The starting design was a minibinder of 84 residues, modelled with its first helix lying across a largely hydrophobic patch of the target and its fourth strand paired with a target strand. The target was UPF0102 protein EDD28_3362 from Actinomycetes, or possibly one domain of it. All structures and outcomes here are computed predictions, and real binding may differ.

Target: MAAKDTLGRRGEDLAVAWAQEQGWSVLARNWRGERGEIDVVARDGDCLVVLEVKTRSSMVLGGPLAAVTPRKLARLRLLTGEWLARADEAGSSEAQGTGGRARGRGGGPSDVRIDVLGILWPDGSEPRLVHVRGAG

Starting binder: LSELLYIYMLLAEYAPTSPRLFRAALEYLRETLREMGKRMVQRYRPEDGTTFIRVYDEDGRVVQRITITAKGTVNVDILRPRRR

The predicted pose of the binder on its target:
């Protein structure tokens, strides 16, 4: 397994822990839709949060960084709609009424937000976090 | 946002490691925002080394608030424009 795949997995684990520390309820991770994947789906109170996670071990001098482009944000908006549609359907996702979902009576989140969590995590060092709230 | 995210990550890297590069990253942020028609105002809290930034649009509305700790944690609130 490539080292970058391991770093991404560690970053996503940290993102879930971080989201829980913010008081968010994590509803899904690595949720697969028709046109891609959402790294973390959560609720911040009544707000549905789609969280994109970007993890790096270092900043490359003069090199490009993985970015959240307008195209990626548009894709995340489409995936958000897809998640919401599936949440209304029986038998599809963790958001469905498996005993923990109260929205079978017509409820849904009152707001939707796309956030980005950037994680800078050098080998042997504490991670440093960049949280962009409301990116999309 | 891609360009701004890159700069936020530079700020996170340099805040604990290089005051000189941190200041350069702040100037890069200022210039990038200026090209977008936005102004930034920064304030430093010496008690814990935290930098606060407010970003204003051309109408004088706050459109971002940024907090950067000395340890390299960066929080950005992007504020939605109000309906007209």
């Amino acid at each position: 397994m490539a080292a970058k795949d391991t770093l991404g997995r560690r970053g996503e684990d940290l993102a879930v822990a971080w989201a829980q520390e913010q008081g968010w309820s994590v509803l899904a991770r690595n949720w697969r839709g028709e046109r891609g994947e959402i790294d973390v789906v959560a609720r911040d109170g009544d707000c549905l949060v789609v969280l994109e996670v970007k993890t790096r071990s270092s900043m490359v001098l003069g090199g490009p960084l993985a970015a959240v482009t307008p195209r990626k944000l548009a894709r995340l908006r489409l995936l958000t709609g897809e998640w919401l549609a599936r949440a209304d359907e029986a038998g599809s996702s963790e958001a469905q009424g498996t005993g923990g979902r109260a929205r079978g009576r017509g409820g849904g989140p009152s707001d939707v937000r796309i956030d980005v969590l950037g994680i800078l995590w050098p080998d042997g060092s504490e991670p440093r976090l960049v949280h962009v709230r409301g990116a999309g | 946002l891609s360009e701004l995210l890159y700069i936020y990550m530079l700020l996170a890297e340099y805040a604990p490691t290089s005051p000189r590069l941190f200041r350069a990253a702040l100037e890069y942020l200022r210039e990038t925002l200026r090209e977008m028609g936005k102004r930034m105002v920064q304030r430093y809290r010496p008690e814990d080394g935290t930098t606060f930034i407010r970003v204003y649009d051309e109408d004088g509305r706050v459109v971002q608030r940024i907090t950067i700790t000395a340890k390299g944690t960066v929080n950005v609130d992007i504020l939605r424009p109000r309906r007209r």

On the binder's helix, L5, Y6, Y8, M9 and L10 covered a surface including target M59, L65, V116, V130 and V132, while E13 and P16 reached target R128. On the binder's strand, V74, V76 and I78 made backbone hydrogen bonds to target L129, H131 and R133.

## Candidate 1: L21K

Binder L21, in the second helix, had no steady contact with the target. With lysine there, predicted binding was much stronger, and the swap was kept.

K21 made no steady contact either, although binder L1 now touched target V68 and binder M9 reached target R56. The effect was presumably indirect, perhaps through the binder's own fold.

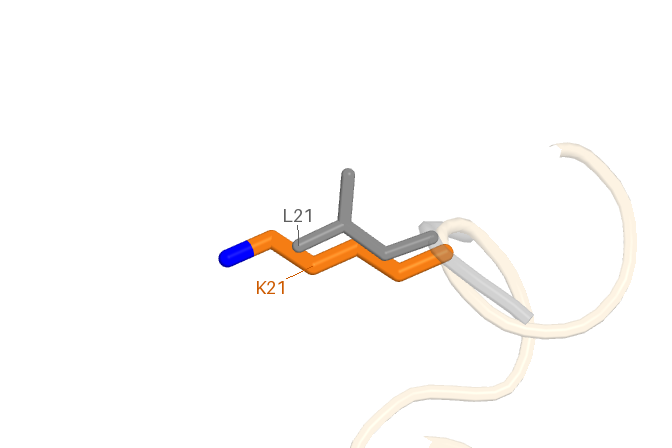
The L21K site, with no target residue near enough to draw; close-ups show old side chains in gray, new ones in orange and target residues in blue. Dashes in these pictures mark polar contacts in a single prediction; some don't hold up in repeat predictions, and the text doesn't count them.

## Candidate 2: L5E

This swap replaced a first-helix leucine that rested against target V116. The modelled interface deteriorated sharply.

E5 lay against target G63 and L65 and hydrogen-bonded to the backbone of L65 and A66, while binder Y8 lost target V132 and binder L10 lost target M59. The new bonds probably could not repay the cost of putting a charge on a hydrophobic patch.

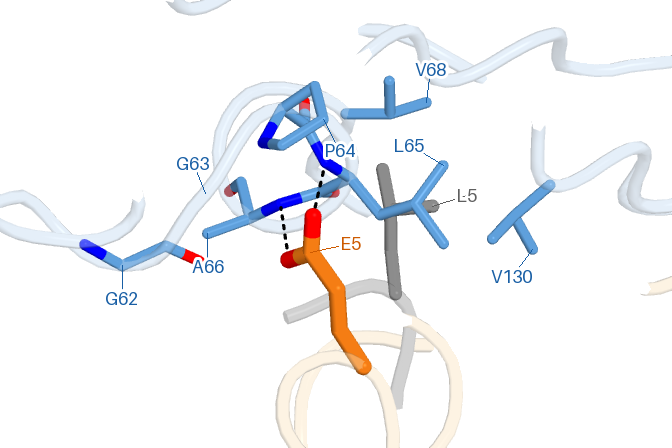
L5E with target G63, L65, A66 and their neighbours.

## Candidate 3: L5V+G72E+I78T

Binder L5 touched target V116, G72 grazed target R128 and L129, and I78 covered target V132 and G134 while pairing with R133. The combination was a far poorer predicted binder.

No reliable pose emerged, so there were no contacts to interpret. Trimming two hydrophobic contacts and replacing a glycine could each have contributed.

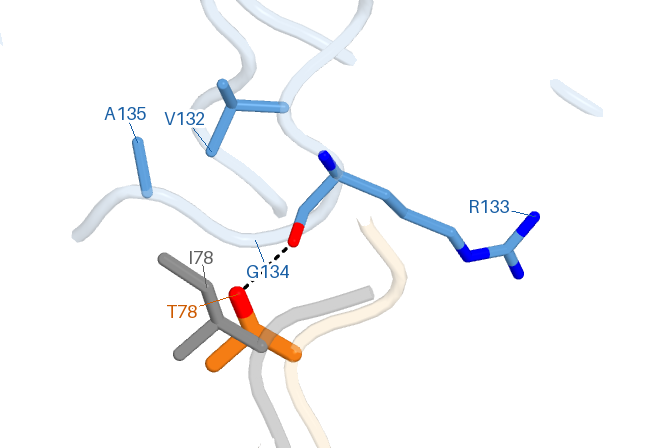
I78T with target V132, R133, G134 and A135.

## Candidate 4: E13Y+T17Y+K71E

Binder E13 lay against target M59 and L120 and made a backbone hydrogen bond to R128, which the binder's loop residues T17 and K71 only brushed. Predicted affinity decreased.

The new residues made much the same contacts, but binder P16 came away from target R128. Two bulky tyrosines may have unsettled this corner, though no single swap could be blamed.

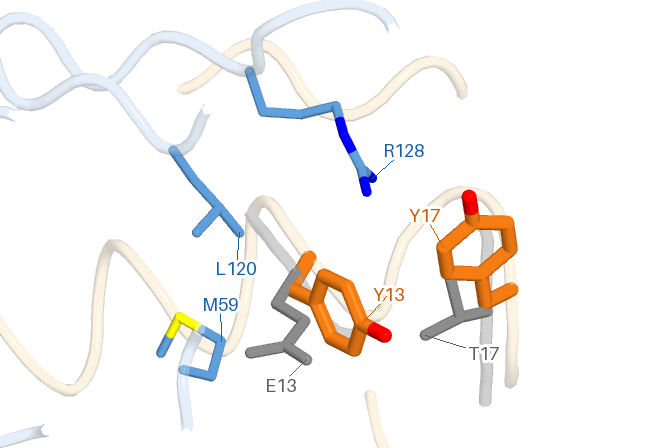
E13Y and T17Y with target M59, L120 and R128.

## Candidate 5: L11F+Y28R+T73N

Neither L11 nor Y28, in the binder's first and second helices, contacted the target steadily, and T73 on its strand scarcely reached target L129. The modelled interface improved, and all three swaps joined L21K in the best design so far.

N73 hydrogen-bonded to the backbone of target L129, while F11 and R28 stayed out of steady contact and binder M9 lost target R56. The bond might have secured the end of the strand pairing, but changes within the binder could equally explain the gain.

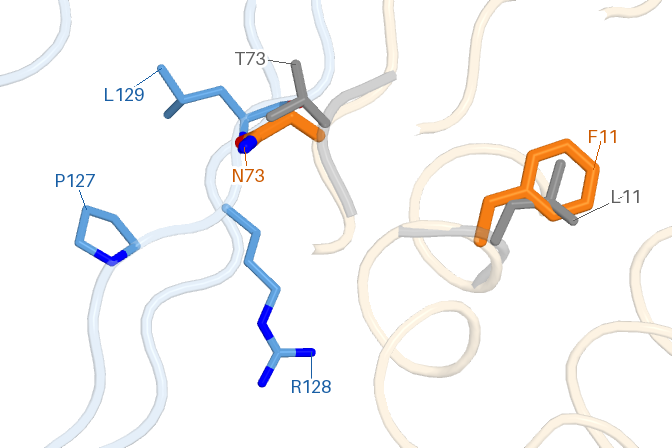
T73N and L11F with target P127, R128 and L129.

## Candidate 6: N73L

Leucine replaced the binder asparagine bonded to the backbone of target L129. Predicted binding was essentially unchanged, and N73 stayed.

L73 packed against L129 instead, and binder L5 traded target V116 for V132. Either packing made up for the hydrogen bond, or that bond had mattered little.

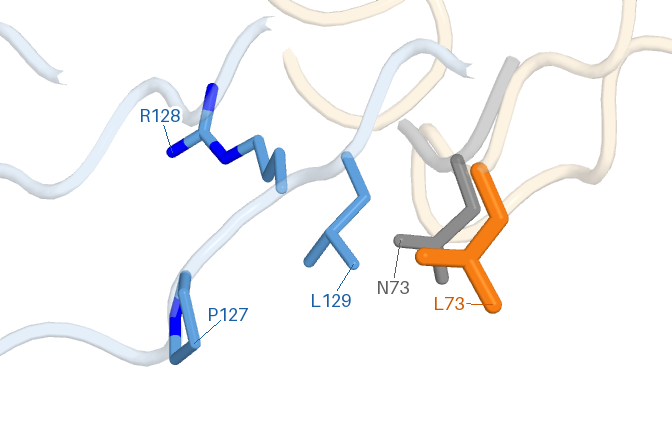
N73L with target P127, R128 and L129.

## Candidate 7: L1M+L5W+G72M

Binder L1 touched target V68, L5 touched target V116, and G72 lay at the fringe of target R128 and L129. This candidate was a poorer predicted binder than the best design so far.

M1 met target A66, M72 met R128, and W5 spread over L65, V68, V116, V132 and A135. However, binder S2, Y8 and M9 lost target A67, V132 and G118, respectively. The large indole may have displaced its neighbours, although its effect was not isolated.

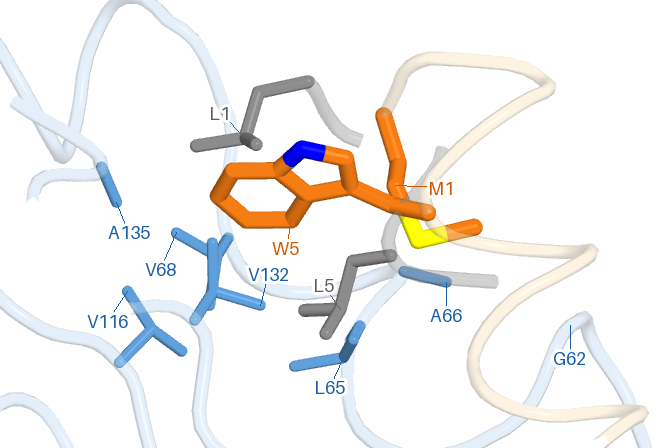
L5W and L1M with target L65, A66, V68, V116, V132 and A135.

## Candidate 8: R80T

R80, in the binder's tail, hydrogen-bonded to the backbone of target G136. Threonine left predicted affinity about level and was not retained.

T80 had no steady contact. A bond between two probably mobile chain ends seemed to be worth little.

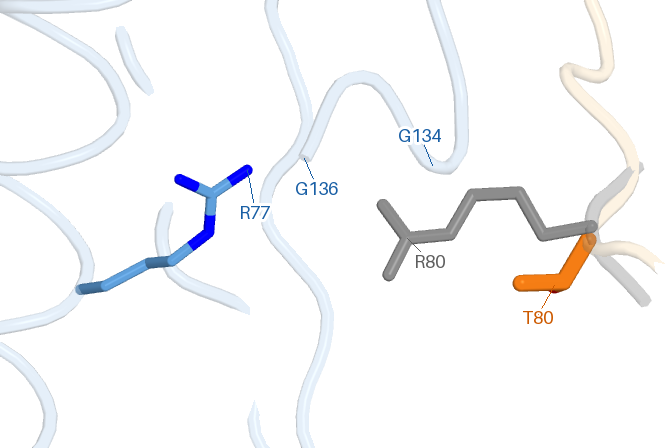
R80T with target R77, G134 and G136.

## Candidate 9: D77N

D77, on the binder's strand, only skimmed target R133. With asparagine, the modelled interface was neither better nor worse, so the aspartate remained.

N77 was just as marginal a contact, suggesting that a negative charge beside this arginine contributed little.

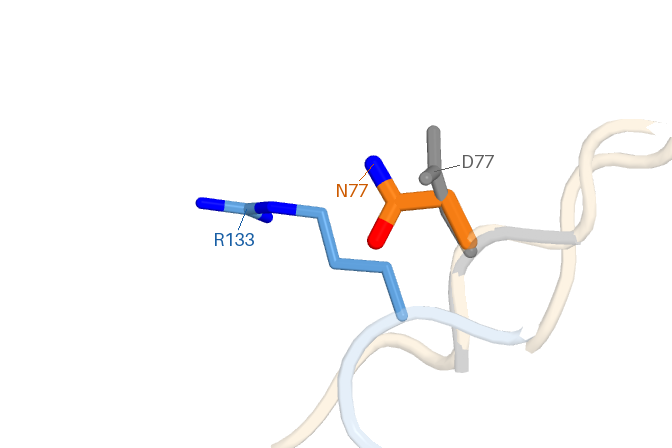
D77N with target R133.

## Candidate 10: K71M

Binder K71 made only glancing contact with target R128. Methionine gave a comparable predicted binder and was not carried forward.

M71 hardly engaged R128 either. Removing a positive charge apparently brought no benefit this far out on the rim.

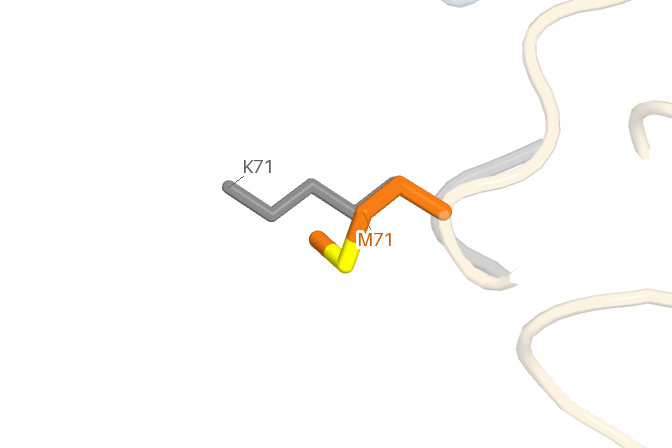
The K71M site, with no target residue close enough to draw.

## Candidate 11: L5V

Here valine alone replaced the binder leucine touching target V116. Predicted binding held roughly steady, and leucine was retained.

V5 settled against target L65, and binder M9 exchanged target G118 for P64. The patch seemed to tolerate a smaller side chain that was still hydrophobic, so L5V alone was unlikely to explain candidate 3.

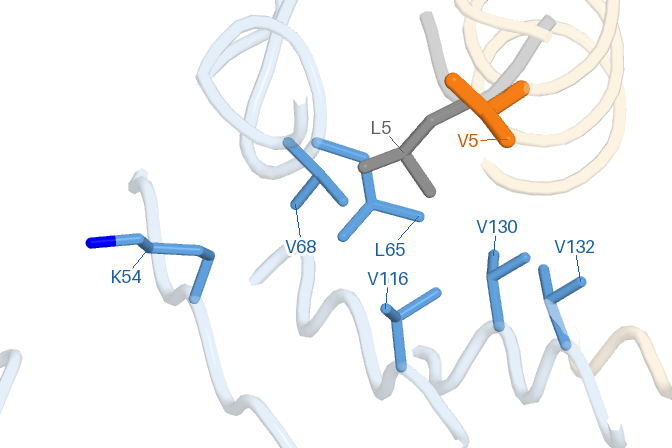
L5V with target L65, V68, V116, V130 and V132.

## Candidate 12: K71Y

An aromatic ring replaced the binder lysine at the edge of target R128. Predicted affinity scarcely moved, and the lysine stayed.

Y71 likewise only grazed R128. With lysine, methionine and tyrosine faring alike, the position appeared to be permissive.

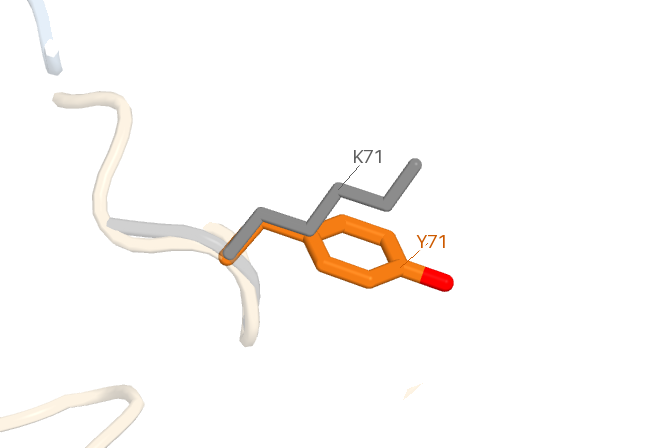
The K71Y site, with no target residue within drawing range.

## Candidate 13: N75S

N75, midway along the binder's pairing strand, lightly brushed target H131. Predicted binding was stronger with serine, and this became the best design so far.

S75 still made little contact with H131. Elsewhere, binder E13 formed a salt bridge with target R128, M9 gained target P64, and L5 shifted from target V116 to V132, while L1 and S2 lost contacts. The smaller side chain may have let the binder settle differently, but no local contact explained the gain.

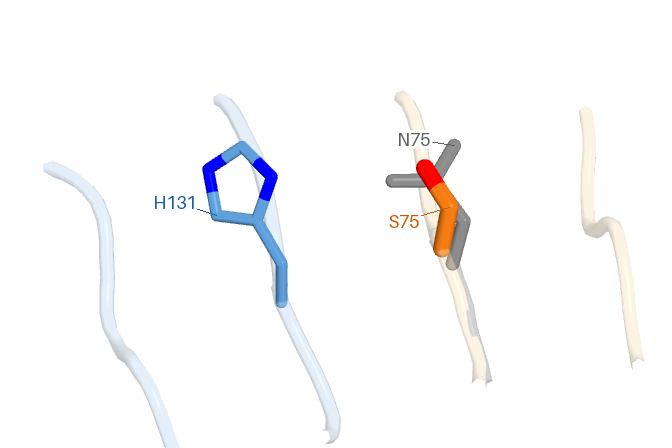
N75S with target H131.

## Candidate 14: Y8R

Y8, on the binder's first helix, leaned on target V132. With arginine in its place, predicted affinity decreased steeply.

The pose shifted. R8 lay against target L65 and A66, binder L1 moved to target T69, P70 and L73, and binder L5 lost target L65, V68 and V132. The ring had probably helped hold the helix on the hydrophobic patch, a job poorly suited to a flexible, charged side chain.

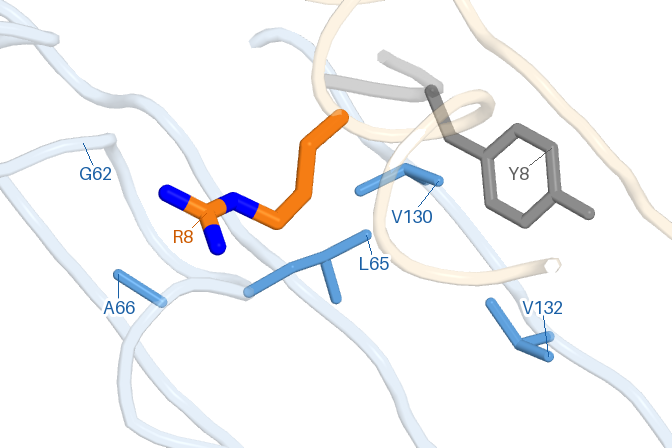
Y8R with target L65, A66, V130 and V132.

## Candidate 15: L5E

Glutamate was tried again at binder L5, which by now nestled among target L65, V68 and V132. Predicted binding was weaker.

Of those partners, E5 kept only L65. The penalty was smaller than in candidate 2, but again suggested that a carboxylate suited this nonpolar surface poorly.

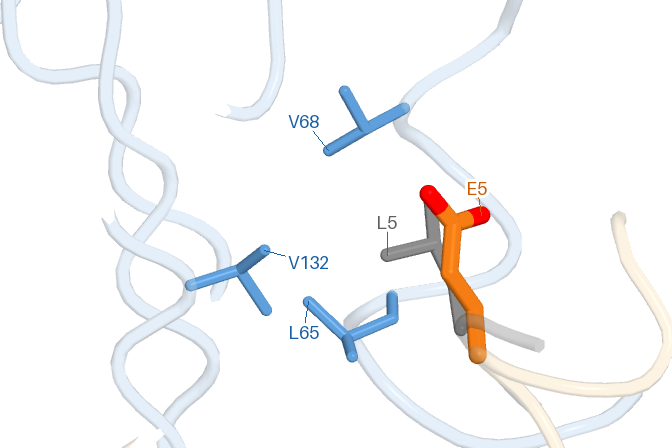
L5E with target L65, V68 and V132.

## Candidate 16: I78T

Binder I78 covered target V132 and G134 and paired its backbone with R133. The modelled interface deteriorated with threonine.

T78 hydrogen-bonded to the R133 backbone but lost the packing. Binder L5 also left target V132, and the salt bridge from binder E13 to target R128 disappeared. Threonine was probably too small and polar to cover this spot, which may also have contributed to candidate 3's outcome.

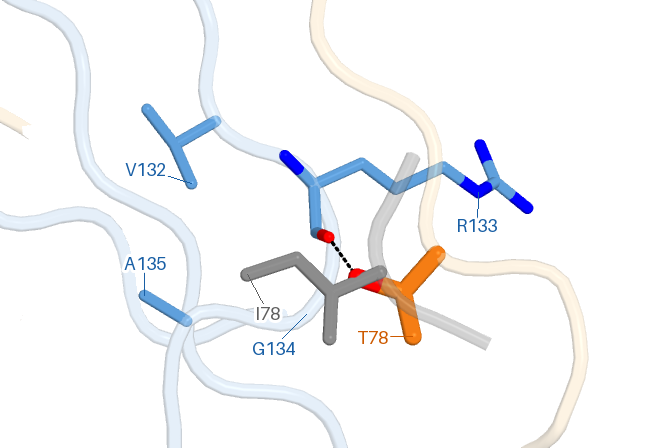
I78T with target V132, R133, G134 and A135.

## What the target wants

The best design overall was candidate 13, carrying L11F+L21K+Y28R+T73N+N75S. It was a far better predicted binder than the start, with a confidently modelled interface.

Final binder: LSELLYIYMLFAEYAPTSPRKFRAALERLRETLREMGKRMVQRYRPEDGTTFIRVYDEDGRVVQRITITAKGNVSVDILRPRRR

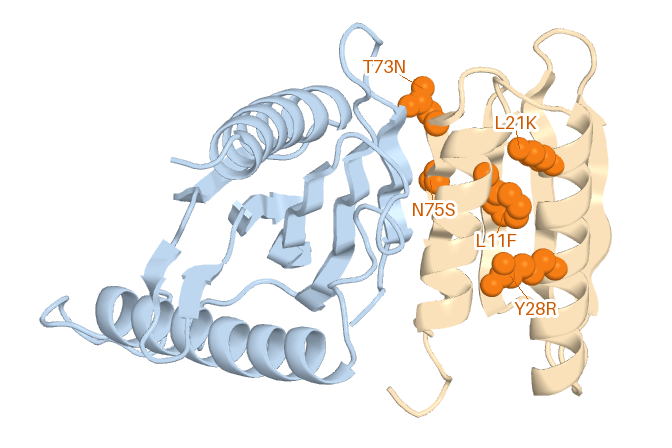
The final complex, with the target in pale blue, the binder in pale orange and side chains that differ from the start as orange spheres.

The predictions favored a hydrophobic helix face beside a paired strand. Binder L5, Y6, Y8 and M9 covered target M59, P64, L65, V68, V130 and V132. Position 5 did best with an aliphatic side chain, leucine or valine, and position 8 preferred tyrosine to arginine. Binder V74, V76 and I78 paired with the backbone of target L129, H131 and R133 while packing on V130, V132 and G134. At the edge, binder E13 and P16 engaged target R128, although their individual importance was untested.

Binder positions 71, 73, 77 and 80 tolerated the single swaps tried, even though D77 ended up salt-bridged to target R133. The predicted gains came largely at sites with little direct contact, notably lysine at 21 and serine at 75. The models argued against charge at binder positions 5 and 8, against a small polar residue at 78 and, less certainly, against added bulk at 5 or around 13 and 17.